User: The target is a DUF309 domain-containing protein from Nitrospira.

Target sequence: MQANESPVTADWPRYSSRALPTYRFLPGLTPHPRRDPLGHSFAEPEPRPRPFEQHQWSNSADYLYAVDLYNFGYWWESHEVLEGLWHACGRTTTAGNYFQALIQFAAAHLKRALGNETAARNLARRGLLRLQNSPTSYMGLDTVTFANDVTVWMGDNSRPGVRIRLRPYGIGPSVNEAP

Starting minibinder: MSEIEELVERFAEIYREELPPEEAREAVELLRDMVASSGAESLEELFEIAEDVAYFLFPDSAEEIRERLERALRR

Computed backbone of the complex, before any changes:
């Protein structure tokens, strides 16, 4: 399965074995994945990810896939899984808050890719405010480092997307693929 | 104005009422782009797209916006 790639995704680690979609949804530019007959997920049900306990994040195929989607530029598709996780894990829990922040970063990246820098910065700012409520290390993510990287990204519209690097505890190291 | 364009404009007005002007413009822009990508032709399809826009861009406000969009569907 080939994926539509962002400029640097070919050298970033995959955390899930699930195939990426054949293209990434760019509203107005590509077919809607589910509603257009030419969409990559036409007639497929919306994601219904399983809830998981936060300490078992490295065993959640759905979470790992959502991260892969986000990292490889499938921001719309990532948000569908993250939204499902938000509901499944509880919308007002620490986990739900974290997933909601990730949705906002996905939306920010999508808006920048569509040429709307103002919306991108506003969405990223709201994601950062929400991420402050997460622990400094959460679900494999160093949230402090990620927040700093997003802040730099917001100030420079020429920067590549800010990707999630998972540091799995209990999943052997995979850092040999890190840039 | 086509029936689809009229429905899209009804949902766009709800965004303008529920969101600050800048955010409403971004919601309307995304709504129109998603409609263009989908070929949507029914009230239910347009409602689902408009709902998706709200949850994607403004999850904190999305349930209130969804309720308004659902009521507009019944016209």
């Amino acid at each position: 399965m080939q994926a539509n790639e962002s400029p640097v995704t070919a050298d970033w680690p995959r955390y899930s074995s699930r195939a990426l979609p054949t293209y990434r949804f760019l509203p107005g530019l590509t077919p809607h994945p589910r509603r257009d007959p030419l969409g990559h997920s036409f007639a497929e049900p919306e994601p219904r990810p399983r809830p998981f306990e936060q300490h078992q994040w490295s065993n959640s195929a759905d979470y790992l896939y959502a991260v892969d989607l986000y990292n490889f530029g499938y921001w719309w598709e990532s948000h569908e899984v993250l939204e499902g996780l938000w509901h499944a894990c509880g919308r007002t829990t620490t986990a739900g808050n974290y997933f909601q922040a990730l949705i906002q970063f996905a939306a920010a990246h999508l808006k920048r890719a569509l040429g709307n820098e103002t919306a991108a910065r506003n969405l990223a700012r709201r994601g950062l405010l929400r991420l402050q409520n997460s622990p400094t290390s959460y679900m494999g993510l160093d949230t402090v480092t990620f927040a700093n990287d997003v802040t730099v990204w917001m100030g420079d519209n020429s920067r590549p997307g800010v990707r999630i690097r998972l540091r799995p505890y209990g999943i052997g190291p995979s850092v040999n693929e890190a840039p | 104005m086509s029936e689809i364009e009229e429905l899209v404009e009804r949902f766009a007005e709800i965004y303008r009422e529920e969101l600050p002007p800048e955010e409403a413009r971004e919601a309307v822009e995304l709504l129109r782009d998603m409609v263009a990508s989908s070929g949507a032709e029914s009230l239910e399809e347009l409602f689902e797209i408009a709902e998706d826009v709200a949850y994607f861009l403004f999850p904190d406000s999305a349930e209130e916006i969804r309720e308004r969009l659902e009521r507009a569907l019944r016209r």

Reply: All structures and binding outcomes here come from computation, not from experiment.

User: In helix 3 of the binder, L57 rests against target L123. What does the mutation L57I do?

Reply: The modelled interface deteriorates sharply from the baseline, the best design so far, and no reliable pose emerges. Isoleucine is just as hydrophobic but branches nearer the backbone, so shape probably matters here.

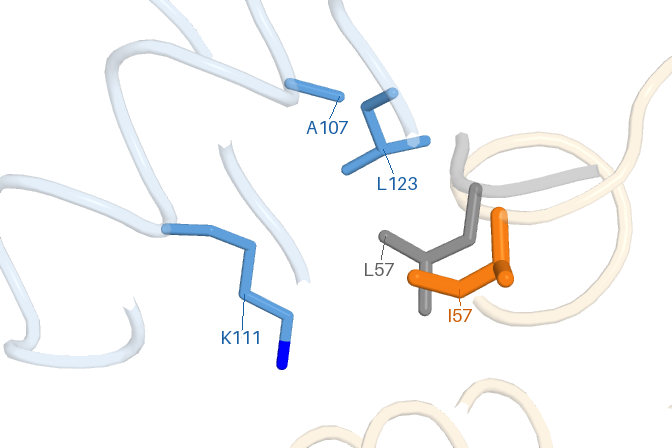
L57I is overlaid on the baseline pose by target A107, K111 and L123, with the old side chain gray, the new one orange and target residues blue. The close-ups each come from a single predicted structure, whose polar contacts are dashed; a bond that most other predictions lack is treated as absent in the text.

User: What about S38A/I49E? The binder's loop residue S38 touches target H32 and R35, and its helix 3 residue I49 also meets R35.

Reply: The pair is predicted to be strongly deleterious, leaving the binder's placement uncertain. Glutamate might seem to suit an arginine, but it sacrifices nonpolar packing, while alanine removes a hydroxyl. Either loss could be responsible.

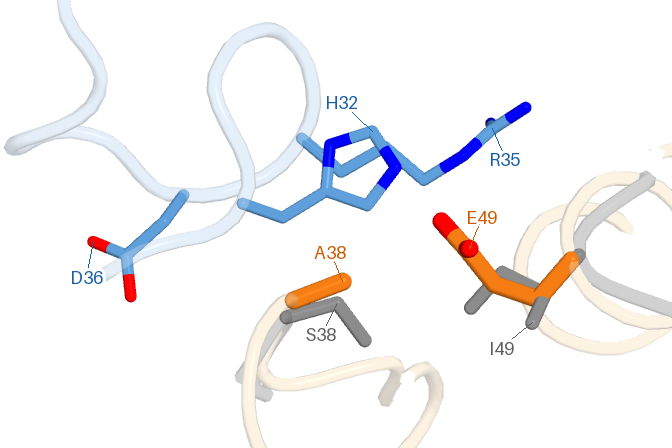
S38A/I49E is superimposed near target H32, R35 and D36.

User: E48W/F56E changes two helix 3 residues. E48 forms a salt bridge with target R35, and F56 nestles among target W76, H79, A107 and L110. How does it fare?

Reply: The predicted effect is very negative, and the model cannot settle on a complex. Burying a carboxylate in a largely hydrophobic pocket is a likely cause, though losing the salt bridge may contribute.

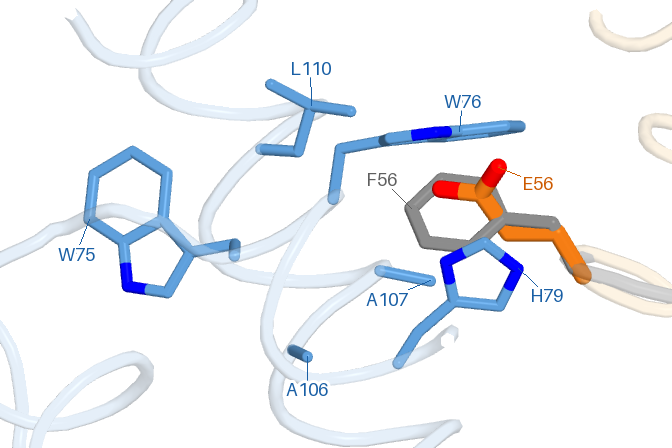
F56E is overlaid among target W76, H79, A107 and L110.

User: In helix 2, E26 makes a backbone hydrogen bond with target K111, hydrogen-bonds to target N116 and touches target A119. What happens with E26W/L57N, which also replaces the leucine on target L123?

Reply: This variant is computed to be highly unfavorable and has no dependable pose. Tryptophan may be too bulky, or asparagine too polar to pack against a leucine.

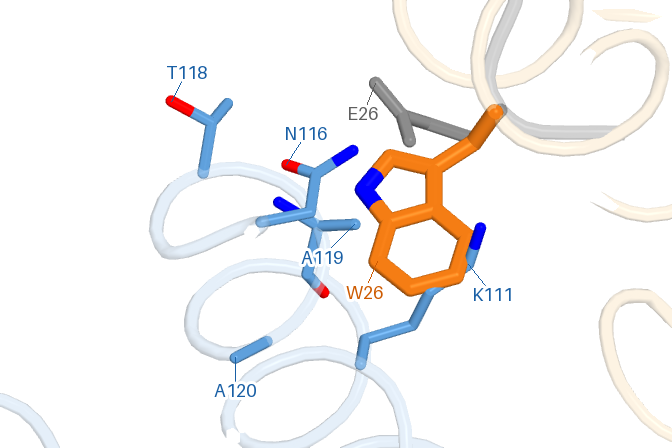
E26W is superimposed beside target K111, N116 and A119.

User: And F56S/F58Q? F56 fills the pocket by target W76, while the binder's loop residue F58 only grazes target R126.

Reply: The modelled interface deteriorates greatly, with no clear docking arrangement. Serine would leave much of the pocket empty, a plausible cause that cannot be separated from the loss of the second ring.

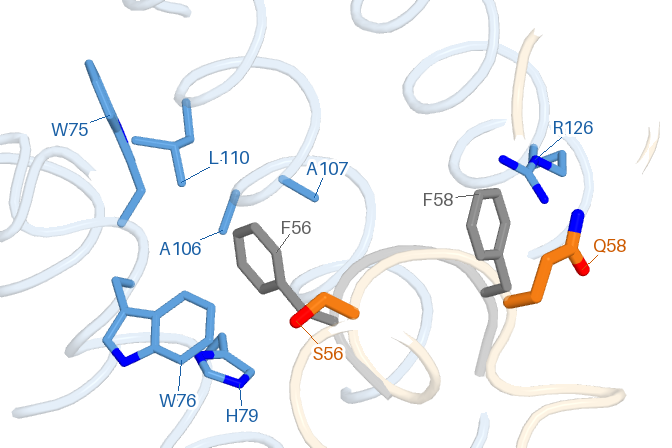
F56S/F58Q is overlaid near target W76, H79, L110 and R126.

User: In helix 2, binder R32 has no lasting target contact, whereas S38 lies on target H32 and R35. What does R32E/S38K give?

Reply: Its predicted effect is negative. The binder adopts another pose, in which K38 forms salt bridges with target E46, E80 and E83 and a backbone hydrogen bond with target R35, but approaches the like charge of target R34. The new ion pairs apparently do not make up for leaving the original fit.

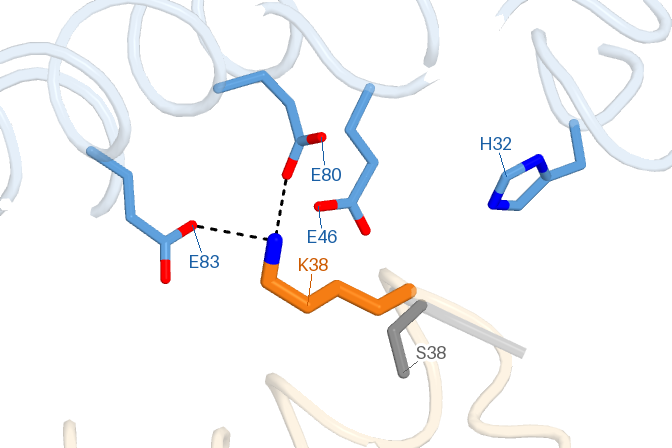
S38K appears in the variant's pose with target H32, E46, E80 and E83.

User: I49V shortens the helix 3 side chain that leans on target R35. Does one carbon matter?

Reply: The mutation is predicted to be severely deleterious. V49 holds no consistent target contact, and two distant hydrogen bonds vanish: binder E22 to target N122, and the backbone bond of binder E26 with target K111. Isoleucine's extra reach may help seat the whole binder.

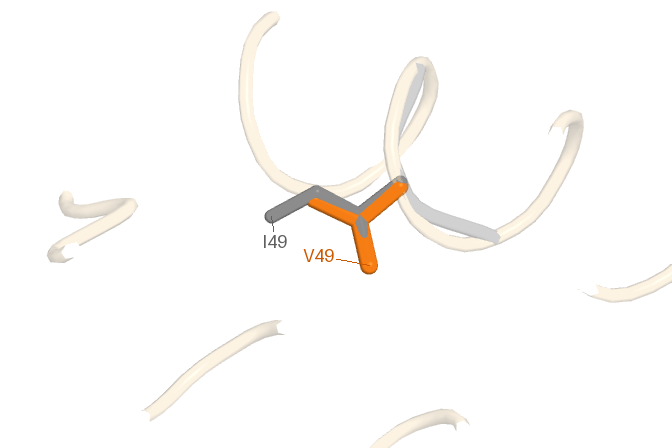
I49V is shown with no target residue near enough to draw.

User: How about F56Y/P59S? F56 occupies the pocket at target W76, and the binder's loop residue P59 contacts target Q100 and Q104.

Reply: The combination is computed to be very unfavorable, and its pose is unreliable. The added hydroxyl may not fit the pocket, or serine may loosen a loop that proline holds rigid.

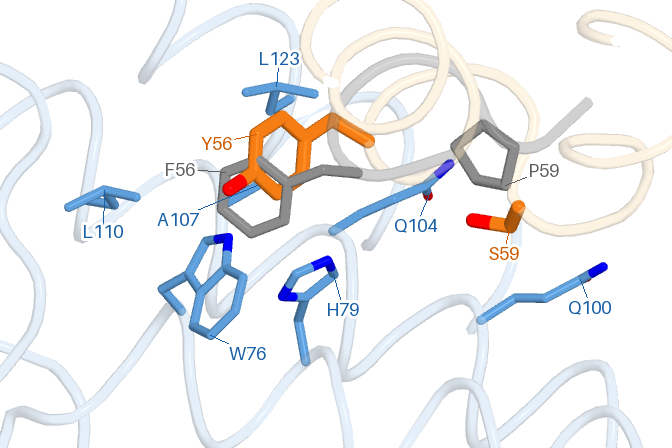
F56Y/P59S is shown with target W76, H79, Q100 and Q104.

User: E26Q removes the charge from the helix 2 residue contacting target K111, N116 and A119. What follows?

Reply: It is predicted to be neutral, so the baseline stands. Q26 keeps the backbone bond with target K111 and the packing on A119, but not the bond to N116, and binder E22 loses its bond to target N122. Those two bonds and the charge appear dispensable.

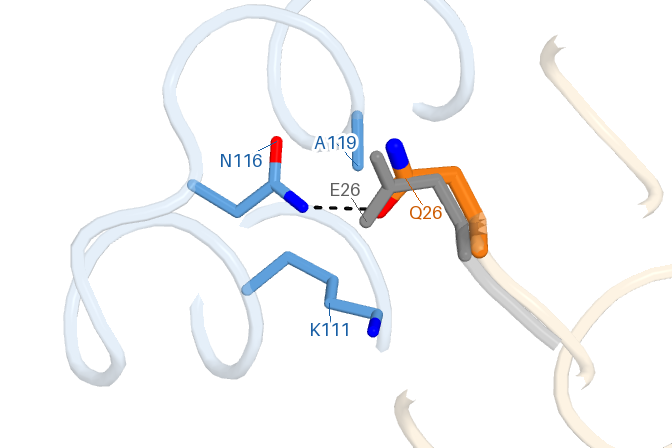
E26Q is shown beside target K111, N116 and A119.

User: Binder L46, in helix 3, makes no regular contact with the target. What does L46I do?

Reply: The modelled interface improves, and this variant becomes the baseline. I46 has no regular target contact either, so contacts do not explain the gain. A subtle adjustment of the binder's own helix packing is one possibility.

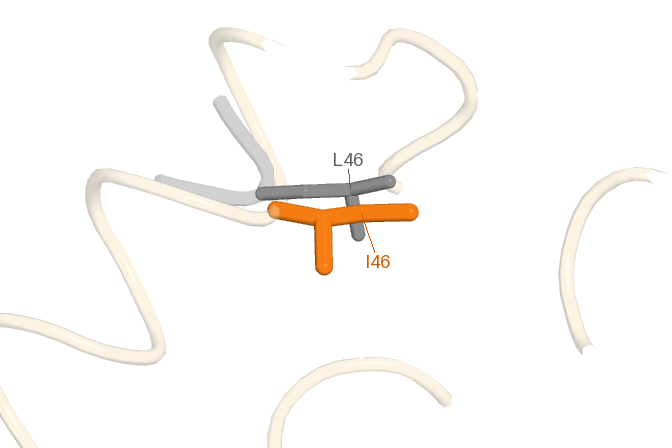
L46I is shown with no target residue within drawing range.

User: On that baseline, what about F56Y alone, at the ring surrounded by target W76, H79, A107 and L110?

Reply: The predicted effect is strongly negative, and the binder can no longer be placed with confidence. A single hydroxyl is enough, which suggests that the pocket lacks either room or a hydrogen-bond partner for it.

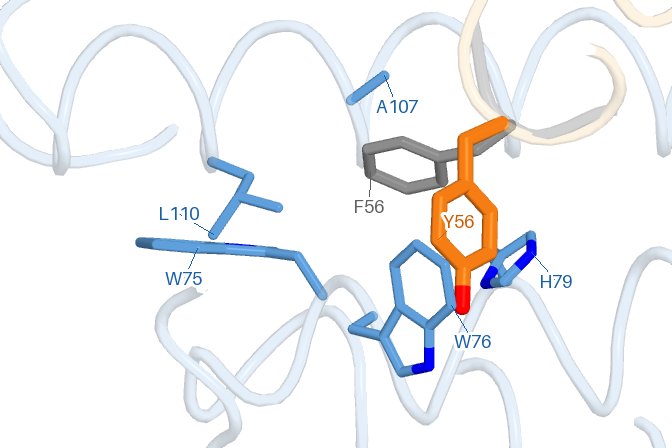
F56Y is superimposed among target W75, W76, H79, A107 and L110.

User: E26D/F56K alters that same pocket residue along with binder E26, which now contacts just target K111 and A119. What is the result?

Reply: The modelled interface deteriorates badly. In a changed pose, D26 pairs with target R126, while K56 forms a salt bridge with target E83, lies against W86 and Q100, and makes a backbone hydrogen bond with R130. Lysine's charge probably suits the hydrophobic pocket too poorly to stay there.

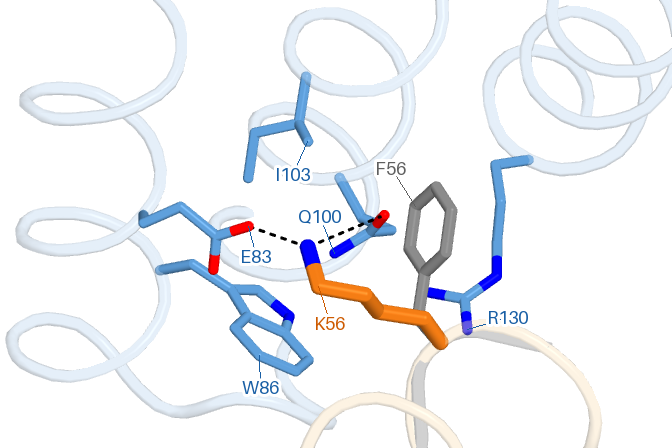
F56K appears in the variant's pose with target E83, W86, Q100 and R130.

User: E29 in helix 2 has a salt bridge to target K111 and a hydrogen bond to target N116. E63 in helix 4 packs and pairs with target R91. How does E29S/E63F compare?

Reply: It is computed to be far less favorable than the baseline, with no trustworthy pose. Two salt bridges are removed at once, so charge pairing may matter at either site or both.

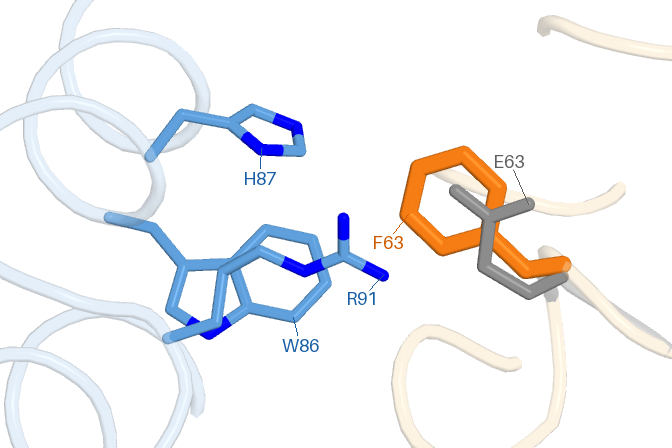
E63F is overlaid near target W86, H87 and R91.

User: And I49Q/P59S, replacing the isoleucine on target R35 and the proline on target Q100 and Q104?

Reply: This pair is predicted to be highly deleterious, and no convincing complex forms in the model. Both mutations trade nonpolar packing surface for polar groups, a likely cost that cannot be assigned to either alone.

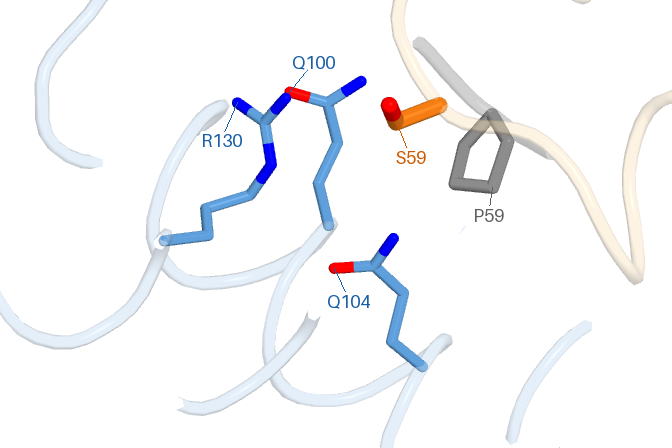
P59S is superimposed by target Q100, Q104 and R130.

User: E26K/E45K reverses two charges. E26 sits against target K111 and A119, and E45 in helix 3 just brushes target R35. What happens?

Reply: The predicted effect is large and negative, leaving the pose unresolved. Since neutral glutamine is tolerated at binder position 26, repulsion from the target's nearby lysine and arginines seems likelier than a need for that glutamate's charge.

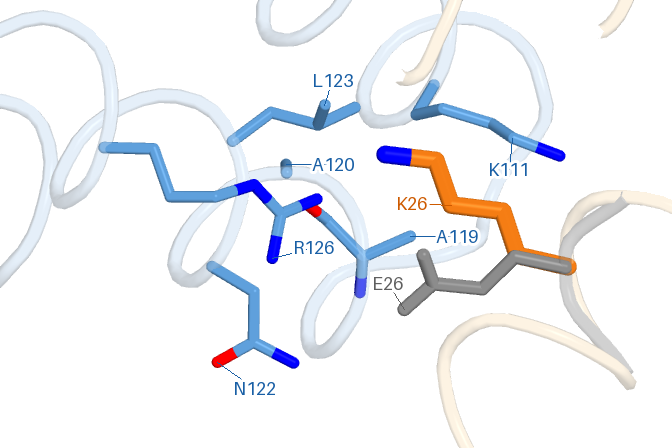
E26K is overlaid beside target K111, A119, N122 and R126.

User: The binder's loop residue G39 has no persistent target contact, and its E63 packs and pairs with target R91. What does G39Y/E63D do?

Reply: It is predicted to be beneficial, and both mutations join L46I in the baseline. Y39 lies against target D36 and P37, while D63 keeps the salt bridge to target R91 without the packing. Aromatic rings sit well on proline, so the added surface may explain the gain, but neither mutation is tested alone.

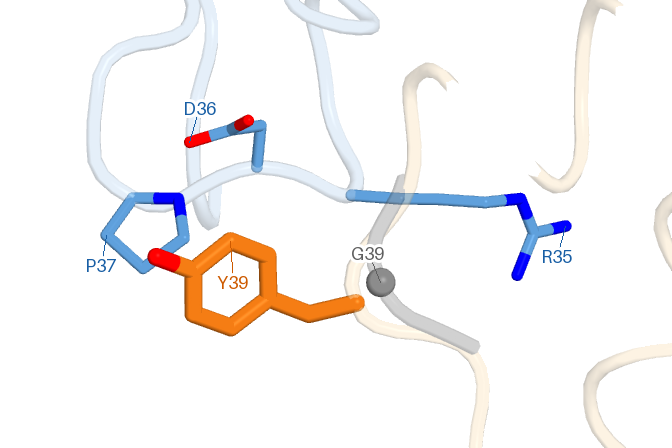
G39Y is shown with target R35, D36 and P37.

User: Neither V28 in helix 2 nor L43 in helix 3 steadily touches the target. How does V28I/L43P fare?

Reply: The variant is computed to be unfavorable. The new residues also lack stable target contacts, so those offer no explanation. Proline may distort the helix, or isoleucine may crowd the binder's fold.

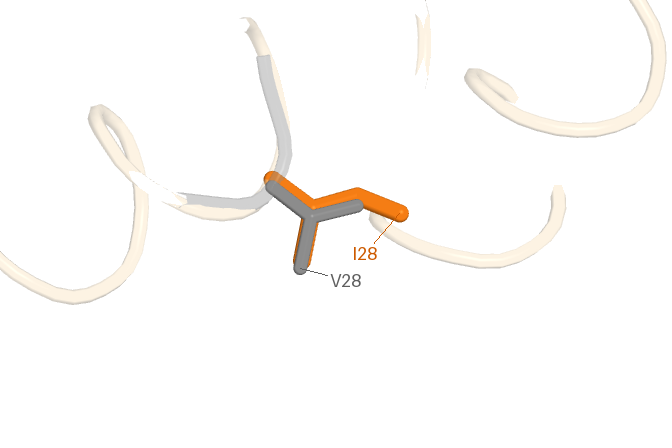
V28I is shown without any target residue close enough to include.

User: What about S38N/D52K? S38 touches target H32 and R35. D52, in helix 3, pairs with target R35, contacts target W76 and lies near the like charge of target E46.

Reply: The modelled interface deteriorates steeply, with no well-defined pose. Lysine could relieve repulsion from target E46 but would face the positive R35, and asparagine may crowd the space that serine fits.

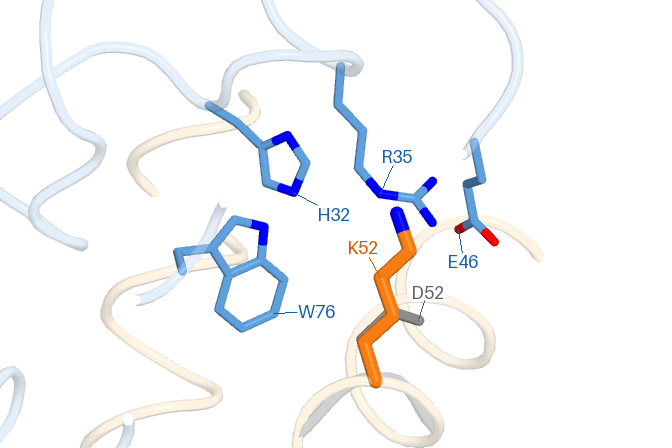
D52K is superimposed near target H32, R35, E46 and W76.

User: Which design comes out best overall?

Reply: The G39Y/L46I/E63D variant, whose interface is confidently modelled and computed to be more favorable than the starting one.

Its sequence: MSEIEELVERFAEIYREELPPEEAREAVELLRDMVASSYAESLEEIFEIAEDVAYFLFPDSADEIRERLERALRR

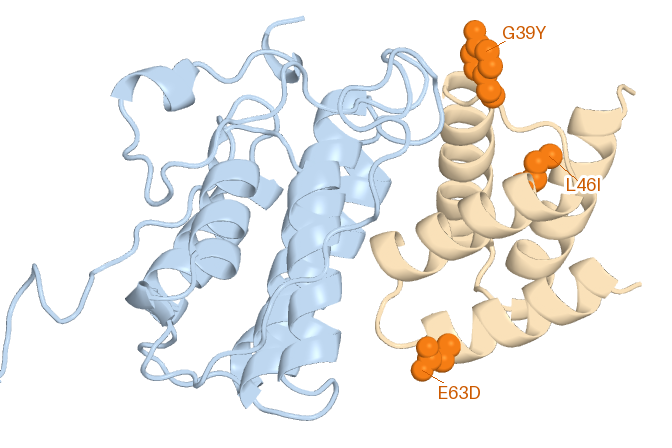
The whole final complex is shown with the target pale blue, the binder pale orange and the G39Y/L46I/E63D side chains as orange spheres.

User: What does this target want from a binder?

Reply: The predictions favor precisely shaped hydrophobic residues on binder helix 3: phenylalanine at 56 in the pocket of target W76, H79, A107 and L110, leucine at 57 on target L123, and isoleucine at 49 on target R35. Even F56Y, L57I and I49V each carry a large predicted cost.

Around these, the favored design sets acidic side chains against the target's basic ones: binder E48 and D52 with target R35, and binder E23, E29, D60 and D63 with target R126, K111, R130 and R91, respectively. Binder M34 and S37 cover the target's F25 to H32 loop, and the binder retains a small S38 and a rigid P59, though none of these is tested alone. Binder position 26 accepts glutamate or glutamine. The predicted gains come from isoleucine at 46 and from tyrosine at 39 together with aspartate at 63.

The predictions argue against polar or charged groups at binder position 56 and against reshaping 49 or 57. More tentatively, since the evidence comes from paired mutations, they discourage removing salt bridges or placing lysines opposite the target's basic residues.